# Antibody substitutions against dTDP-4-amino-4,6-dideoxy-D-galactose acyltransferase

The target is dTDP-4-amino-4,6-dideoxy-D-galactose acyltransferase from Enterobacteriaceae, possibly represented by a single domain. Its site combines helices, strands and loops, and the binder is an antibody Fv.

Target sequence: MNNVSDSGAVVAQETDIPALRQLASAAFAQSRFRAPWYAPDASGRFYAQWIENAVRGTFDHQCLILRAASGDIRGYVSLRELNATDARIGLLAGRGAGAELMQTALNWAYARGKTTLRWRPRWATPPRLNDTYKVVRM

Starting design: VH: EVQLVESGGGLVQPGGSLRLSCAASGFTIELAIIHWVRQAPGKGLEWVAATDVLFGEETYADSVKGRFTISADTSKNTAYLQMNSLRAEDTAVYYCARIDHLGNGYLDYWGQGTLVTVSS VL: DIQMTQSPSSLSASVGDRVTITCRASQSIRYFLAWYQQKPGKAPKLLIYSASNLQSGVPSRFSGSRSGTDFTLTISSLQPEDFATYYCQQNYVGSTFGQGTKVEIK

Predicted starting complex, target first:
């Protein structure tokens, strides 16, 4: 697939951060955040901070979002370049939006000259997304 | 209190092997990226390798690819650097340091370092 | 591979002086740059992250700035505890340290 812009995704803006933080904190139920090392809300804070950093480009390089007609965010994906050939998906979530978000990520990586996109969904997958590690050759 | 403690350094002949350990406390390595950074005597810092356990990603400097392997054992909260085919230029103090996925994205805590000397 | 060229390699300064250290990236690294301080026999300590943000516990006399691919660490009024070696690091793609700047007492 060589078409860079077919997904309809847009770059998240700083005004999207409160909504994205809320969505990310609610979406990923991980038991890795256990006492005594972490407070009970650590999972939510972890993912909220991750997606905020992605919007600001301070850890993941960029966050892209899909909007519903209402303007509400219906899906998001964060991305970073790893090296000259590889990019990776950080967080990817969106009910019923998995294929669109994956295509968004592939287009993003292709535009940056990458031949490989890495994704580890098992720990962060919404119920409708693949729970297997994927390496996508492009 | 966040702490990182390196161990396993020592004197080894060229071609030999050593395994360094980086024992972490005060945080889980499952939510961190553990880096190895070395410093040859009187020289600057050189990044060596990193393991991001959350993403299953291991990366290496070109100077050590194929000879060094970074790994983690989450049950022991410890990262390792297996160093094979050691050369004189690998002589350095080896630091482990972390990037906290909940933090600012930079190496905010470092261990004390462990000395590796590769000499006949 | 992204190279970081740090200058000067060393400098001598007096307590109270304003000190400026620079790093230049070989390509855009956006704001993915940190500054570290290292004293003899000690591990490095993070001072500045994301080019200009002061790490918790670091005195406000330290500051960082960016102009394109040029990054600057400034110490506004050098103190006795600031005599050390300073390193920049990019972590945009891979990780690369500058070669360091030793700040010595005059």
């Amino acid at each position: 697939m060589n078409n860079v812009s077919d997904s309809g995704a847009v770059v998240a803006q700083e005004t999207d951060i409160p909504a994205l933080r809320q969505l990310a904190s609610a979406a990923f139920a991980q038991s890795r955040f256990r006492a005594p090392w972490y407070a009970p809300d650590a999972s939510g804070r972890f993912y909220a901070q991750w997606i905020e950093n992605a919007v600001r480009g301070t850890f993941d390089h960029q966050c892209l979002i899909l909007r519903a007609a209402s303007g509400d965010i219906r899906g998001y994906v964060s991305l970073r370049e790893l090296n000259a050939t590889d990019a990776r998906i950080g967080l990817l979530a969106g009910r019923g939006a998995g294929a669109e978000l994956m295509q968004t990520a592939l287009n993003w990586a292709y535009a940056r000259g990458k031949t490989t996109l890495r994704w580890r969904p098992r720990w962060a997958t919404p119920p409708r997304l693949n729970d297997t590690y994927k390496v996508v050759r492009m | 209190e966040v702490q990182l403690v390196e161990s396993g350094g020592g004197l080894v002949q060229p071609g030999g092997s050593l395994r360094l350990s980086c024992a972490a406390s005060g945080f889980t390595i499952e939510l961190a990226i553990i880096h190895w950074v070395r410093q040859a005597p009187g020289k600057g810092l050189e990044w060596v390798a990193a393991t991001d356990v959350l993403f299953g990603e291991e990366t290496y400097a070109d100077s050590v690819k194929g000879r060094f392997t970074i790994s983690a054992d989450t049950s022991k909260n410890t990262a390792y650097l297996q160093m094979n085919s050691l050369r004189a230029e690998d002589t350095a103090v080896y630091y482990c340091a972390r990037i906290d996925h909940l933090g600012n994205g930079y190496l905010d805590y470092w261990g004390q370092g462990t000395l590796v000397t590769v000499s006949s | 591979d992204i190279q970081m060229t740090q200058s000067p390699s060393s400098l001598s300064a007096s307590v109270g002086d304003r000190v400026t250290i620079t790093c230049r990236a070989s390509q855009s690294i956006r704001y993915f740059l940190a500054w570290y301080q290292q004293k003899p026999g000690k591990a490095p300590k993070l001072l500045i992250y994301s080019a200009s943000n002061l790490q918790s516990g670091v005195p406000s006399r330290f500051s960082g700035s960016r102009s394109g691919t040029d990054f600057t660490l400034t110490i506004s009024s050098l103190q006795p505890e600031d005599f050390a070696t300073y390193y920049c690091q990019q972590n945009y793609v891979g990780s690369t340290f500058g070669q360091g700047t030793k700040v010595e007492i005059k």

Numbering runs sequentially along each chain. All structures and binding outcomes here come from computation, and none has been measured. Each candidate is made from and compared with the current lead, initially the starting design.

## Light-chain asparagine 91 to glutamine and tyrosine 92 to lysine

In CDR-L3, the backbones of both original residues hydrogen-bond to target Arg80. Tyr92 also rests against target His61 and bonds to it through its backbone. The candidate shows a large predicted loss and is dropped. No reliable binding pose emerges, so contacts cannot explain the result or separate the substitutions.

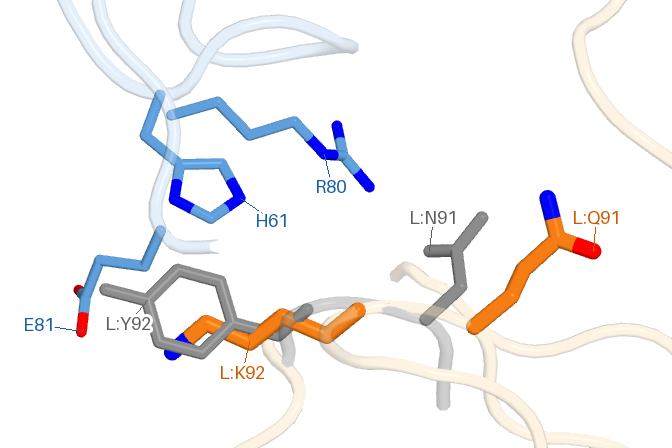
Light-chain asparagine 91 to glutamine and tyrosine 92 to lysine near target His61, Arg80 and Glu81, with old side chains gray, new ones orange and target residues blue. Each close-up shows one of several predicted models, with close polar atoms joined by dashes; some don't hold up in repeat predictions, and the text doesn't count them.

## Heavy-chain aspartate 52 to glutamate

Asp52, in CDR-H2, has no persistent target contact. The modelled interaction gets stronger, and this candidate becomes the current lead. Glu52 forms a salt bridge with target Arg88, probably because the extra methylene brings its carboxylate within reach. Target Trp50 also exchanges its contact with heavy-chain Leu54 for one with heavy-chain His101.

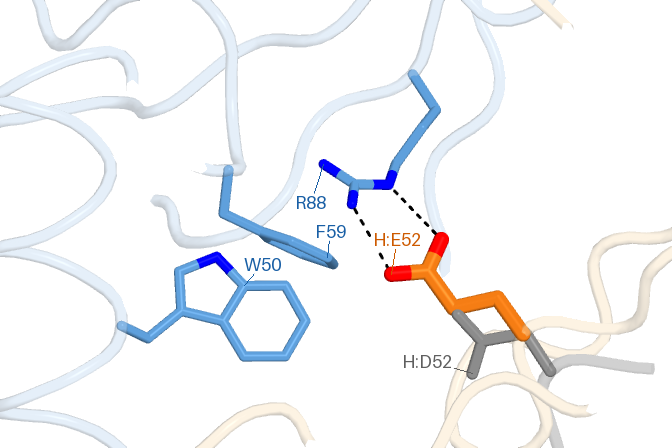
Heavy-chain aspartate 52 to glutamate, with target Trp50, Phe59 and Arg88.

## Heavy-chain glutamate 30 to leucine

Glu30, in CDR-H1, lies against target Arg32. Predicted affinity is lower, so glutamate stays. Leu30 meets target Tyr38 instead, and heavy-chain Leu54 also loses Arg32. An acid probably suits this positively charged neighbour better than a hydrocarbon does.

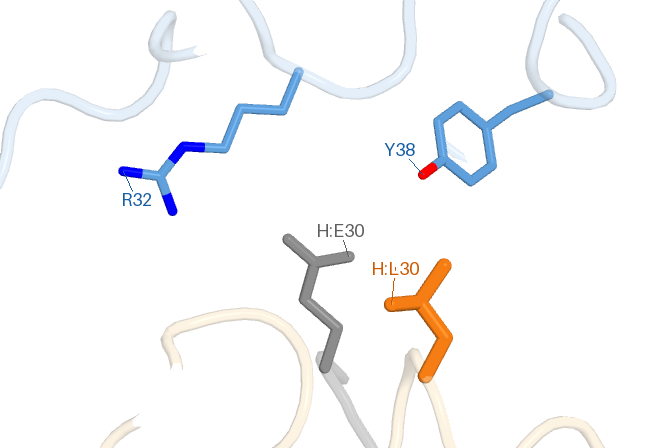
Heavy-chain glutamate 30 to leucine, with target Arg32 and Tyr38.

## Heavy-chain leucine 31 to alanine and light-chain phenylalanine 32 to leucine

Leu31 touches target Phe33 and Phe46, while Phe32 spans target Gly57, Thr58, Phe59 and His61. The prediction is essentially unchanged, and neither substitution is kept. Ala31 retains only Phe33 and Leu32 only Thr58. New contacts may compensate: heavy-chain Thr28 and Leu102 reach target Tyr38, and light-chain Tyr31 reaches target Thr58.

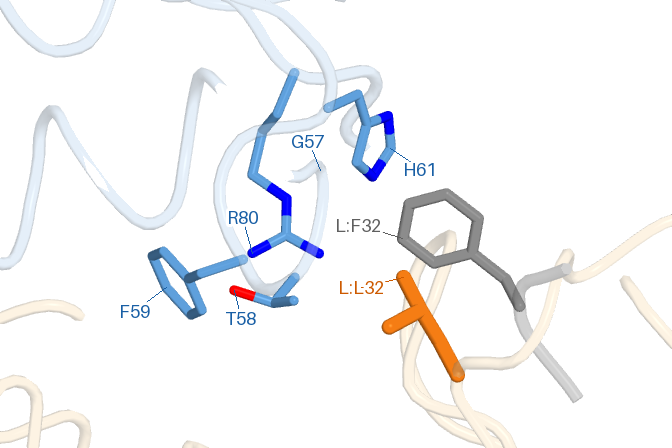
Light-chain phenylalanine 32 to leucine, with target Gly57, Thr58, Phe59 and His61.

## Light-chain valine 93 to asparagine

Val93, in CDR-L3, sits against target Glu81 and Asn83. This candidate comes out behind in the prediction and is set aside. Asn93 hydrogen-bonds to Glu81 and the Asn83 backbone, but these bonds may not repay the cost of stripping water from its amide.

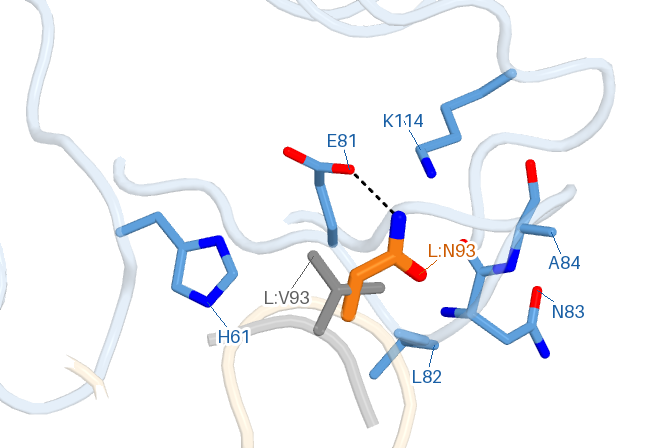
Light-chain valine 93 to asparagine, with target Glu81, Leu82 and Asn83.

## Light-chain asparagine 91 to lysine

Asn91 engages target Arg80 through its backbone. The candidate is level with the current lead by the score and is not adopted. Lys91 keeps the bond, as expected for a main-chain interaction. Heavy-chain Leu102 loses target Phe46 and light-chain Gly94 loses its backbone bond to target Leu82, without evident cost.

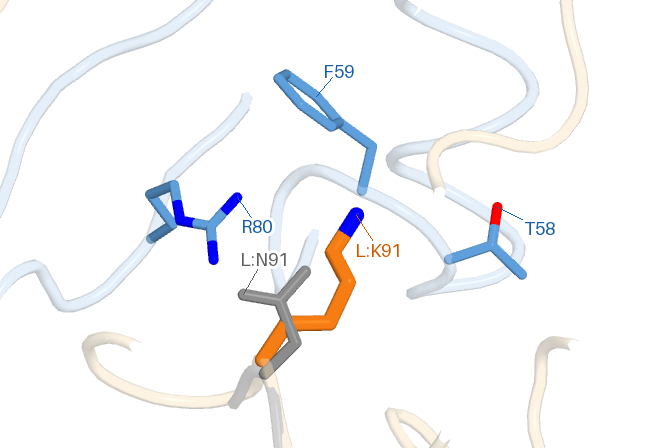
Light-chain asparagine 91 to lysine, with target Thr58, Phe59 and Arg80.

## Heavy-chain leucine 31 to tryptophan and light-chain phenylalanine 32 to serine

Leu31 adjoins target Phe33 and Phe46, and Phe32 covers target Gly57, Thr58, Phe59 and His61. The result is a predicted loss, leaving the current lead in place. Trp31 adds target Tyr38 to leucine's partners, but Ser32 has no lasting contact. Losing the light-chain ring may outweigh the added bulk, although the effects are not separated.

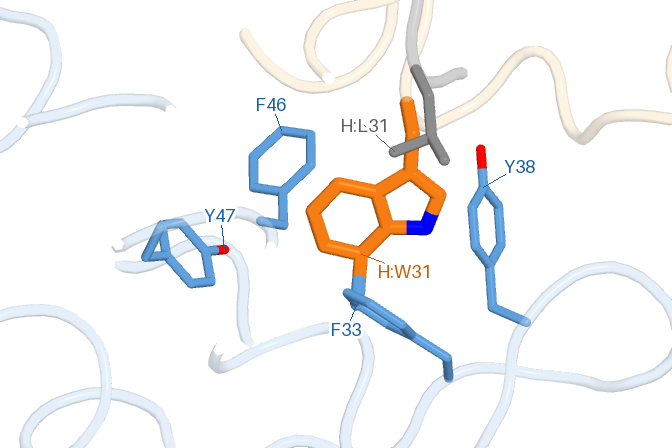
Heavy-chain leucine 31 to tryptophan, with target Phe33, Tyr38 and Phe46.

## Heavy-chain leucine 54 to isoleucine and phenylalanine 55 to glutamate

In CDR-H2, Leu54 contacts target Arg32 and Phe46, and Phe55 contacts target Trp50, Gly90 and Arg122. Predicted affinity is about the same, and the pair is not retained. Ile54 meets Phe46 and target Phe33, with a backbone bond to Arg32. Glu55 keeps Trp50, forms a salt bridge with Arg122 and bonds through its backbone to target Arg120. These polar gains may merely offset the lost aromatic surface.

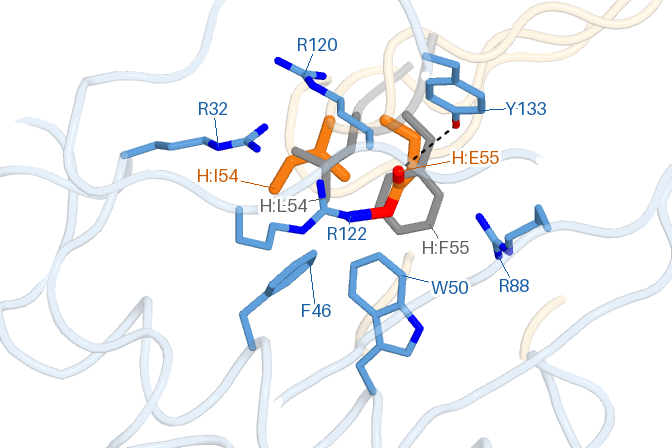
Heavy-chain leucine 54 to isoleucine and phenylalanine 55 to glutamate, with target Arg32, Phe46, Trp50, Arg120 and Arg122.

## Heavy-chain phenylalanine 55 to methionine and histidine 101 to proline

Phe55 lies against target Trp50, Gly90 and Arg122, while His101, in CDR-H3, touches target Phe46, Trp50 and Phe59. The candidate comes out ahead in the prediction and becomes the current lead.

Met55 fits against Trp50, Gly90 and target Arg88. Pro101 keeps Trp50 and Phe59 and gains a backbone hydrogen bond to target Asn53. Heavy-chain Thr59 now reaches target Leu82, and heavy-chain Leu102 reaches Trp50. Flexible methionine may fit more closely and proline may steady the loop, but neither can be credited alone.

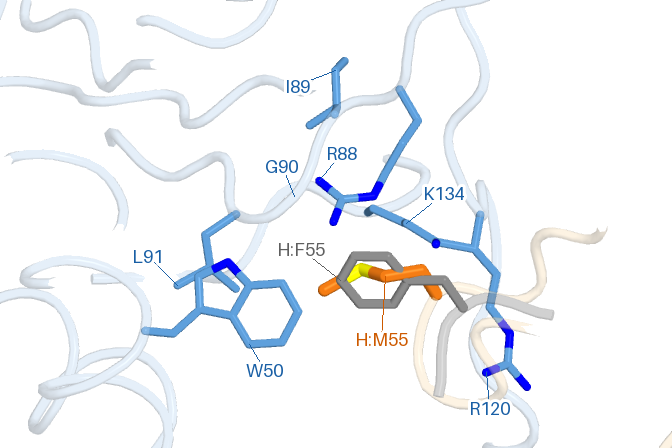
Heavy-chain phenylalanine 55 to methionine, with target Trp50, Arg88 and Gly90.

## Heavy-chain leucine 54 to methionine and light-chain phenylalanine 32 to leucine

Leu54 touches target Arg32 and Phe46, with a backbone bond to target Arg120. Phe32 rests on target Thr58, Phe59 and His61. The modelled interaction gets weaker, and both substitutions are discarded. Met54 contacts Phe46 and target Trp50, and its backbone bond shifts to target Arg122. Leu32 keeps only Thr58. That reduced coverage may contribute, but Leu32 is tolerated in the earlier pairing, so the cause is uncertain.

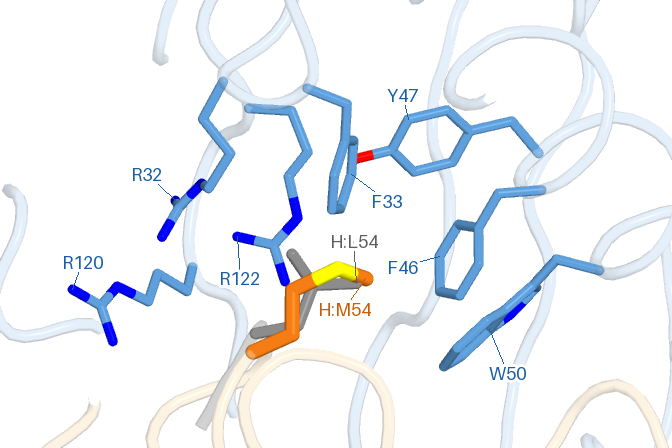
Heavy-chain leucine 54 to methionine, with target Arg32, Phe46, Trp50, Arg120 and Arg122.

## Heavy-chain leucine 54 to isoleucine and light-chain tyrosine 92 to phenylalanine

Leu54 contacts target Arg32 and Phe46 and bonds through its backbone to target Arg120. Tyr92 lies against target His61, also with a backbone bond. This pair yields a predicted gain and is carried forward.

Ile54 settles against Phe46 and target Trp50, giving up both arginines. Phe92 preserves the His61 interactions, suggesting that the hydroxyl is dispensable, and light-chain Arg30 now leans on His61 too. Branched isoleucine may suit the aromatic patch, though its earlier pairing is neutral and neither substitution is isolated.

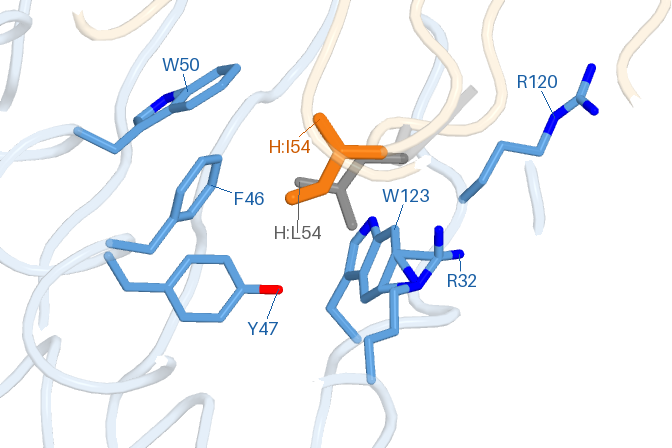
Heavy-chain leucine 54 to isoleucine, with target Arg32, Phe46, Trp50 and Arg120.

## Light-chain valine 93 to alanine

Val93 touches target Glu81 and Asn83. Predicted affinity holds steady, and valine stays. Ala93 keeps only Glu81, which light-chain Phe92 now also meets, while light-chain Arg30 bonds to the target Gly57 backbone. A small nonpolar side chain appears sufficient here.

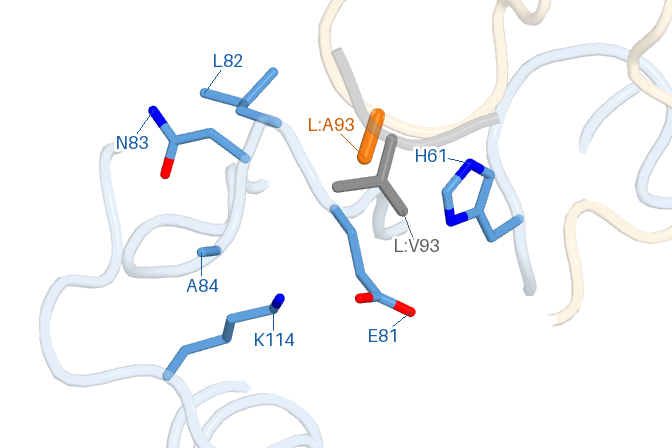
Light-chain valine 93 to alanine, with target Glu81, Leu82 and Asn83.

## Heavy-chain glycine 105 to alanine and light-chain valine 93 to alanine

Gly105, in CDR-H3, has no regular target partner, and Val93 adjoins target Glu81 and Asn83. The prediction shows neither gain nor loss, so the current lead stands. Ala105 reaches target Phe59, and Ala93 again keeps only Glu81. Since Ala93 alone is neutral, the new methyl group seems to add little.

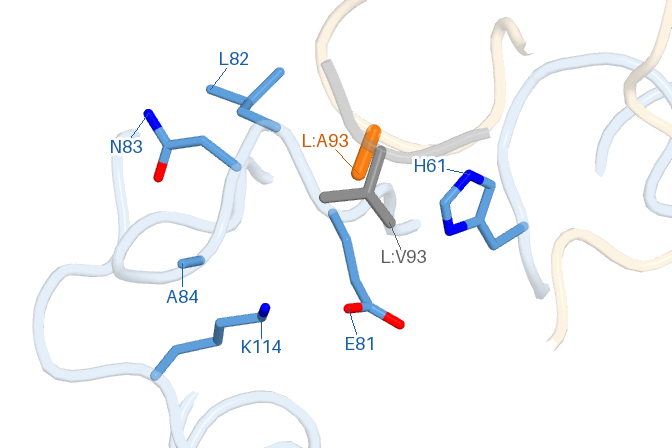
Light-chain valine 93 to alanine, with target His61, Glu81 and Asn83.

## Light-chain phenylalanine 32 to valine

Phe32, in CDR-L1, covers target Thr58, Phe59 and His61. Predicted affinity is much lower, and phenylalanine is retained. Val32 only grazes target Gly57. Light-chain Arg30 also stops resting on His61, and heavy-chain Leu102 loses target Trp50. Valine is probably too short for this surface, whereas the longer leucine at least reaches Thr58.

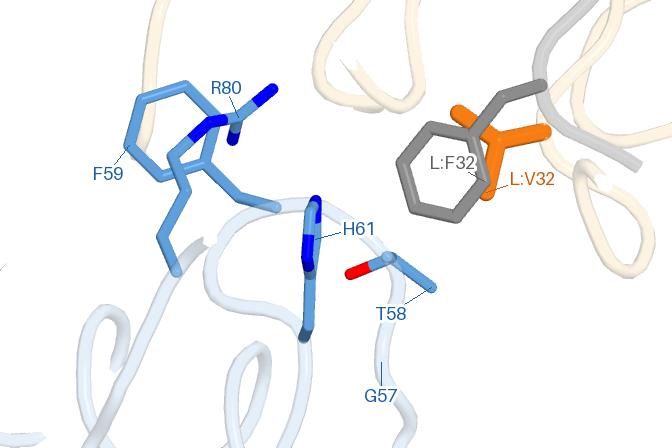
Light-chain phenylalanine 32 to valine, with target Gly57, Thr58, Phe59 and His61.

## Heavy-chain isoleucine 29 to valine and asparagine 104 to histidine

Neither Ile29, in CDR-H1, nor Asn104, in CDR-H3, consistently touches the target. The modelled interaction is about as strong as before, and the pair is not adopted. Neither replacement makes a stable contact, which likely explains the indifference.

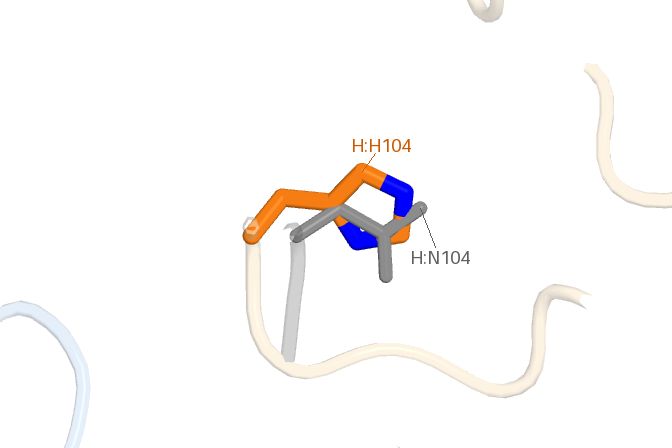
Heavy-chain asparagine 104 to histidine, with no target residue near enough to draw.

## Heavy-chain asparagine 104 to histidine

Asn104 has no sustained target contact. This candidate ties with the current lead in the prediction, and asparagine stays. His104 just brushes target Thr58, apparently too lightly to matter.

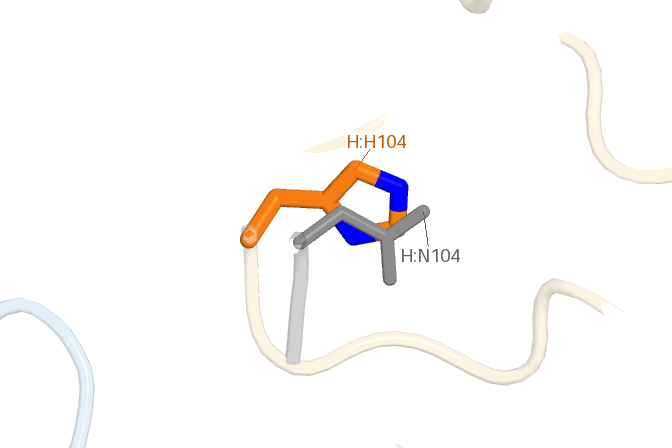
Heavy-chain asparagine 104 to histidine, without any target residue in drawing range.

## The resulting design

The best design carries heavy-chain Glu52, Ile54, Met55 and Pro101, plus light-chain Phe92. It is far superior to the starting design by the score, and its interface is predicted with confidence.

Final design: VH: EVQLVESGGGLVQPGGSLRLSCAASGFTIELAIIHWVRQAPGKGLEWVAATEVIMGEETYADSVKGRFTISADTSKNTAYLQMNSLRAEDTAVYYCARIDPLGNGYLDYWGQGTLVTVSS VL: DIQMTQSPSSLSASVGDRVTITCRASQSIRYFLAWYQQKPGKAPKLLIYSASNLQSGVPSRFSGSRSGTDFTLTISSLQPEDFATYYCQQNFVGSTFGQGTKVEIK

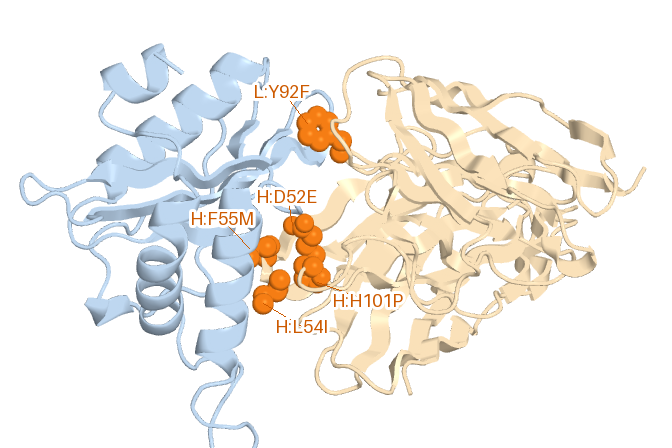
The whole final complex, with the target pale blue, the binder pale orange and side chains differing from the start as orange spheres.

## What the target wants from a binder

The predictions favor nonpolar heavy-chain side chains across target Phe33, Phe46, Trp50 and Phe59, supplied by Leu31, Ile33, Ile54, Met55, Pro101 and Leu102. They also favor acids beside the neighbouring arginines: heavy-chain Glu52 pairs with target Arg88, Glu30 with Arg32 and Glu57 with Arg118, although the last is untested by substitution.

On the light chain, they favor an aromatic ring at position 32 over target Thr58, Phe59 and His61, another at 92 against His61, and a small nonpolar residue at 93. Light-chain Asn91 and Gly94 add backbone bonds to target Arg80 and Leu82.

The models argue against valine at light-chain 32, and less conclusively serine there. They also disfavor asparagine at light-chain 93, leucine at heavy-chain 30, and light-chain Gln91 combined with Lys92. Extra hydrogen bonds or marginal contacts do not by themselves ensure higher predicted affinity.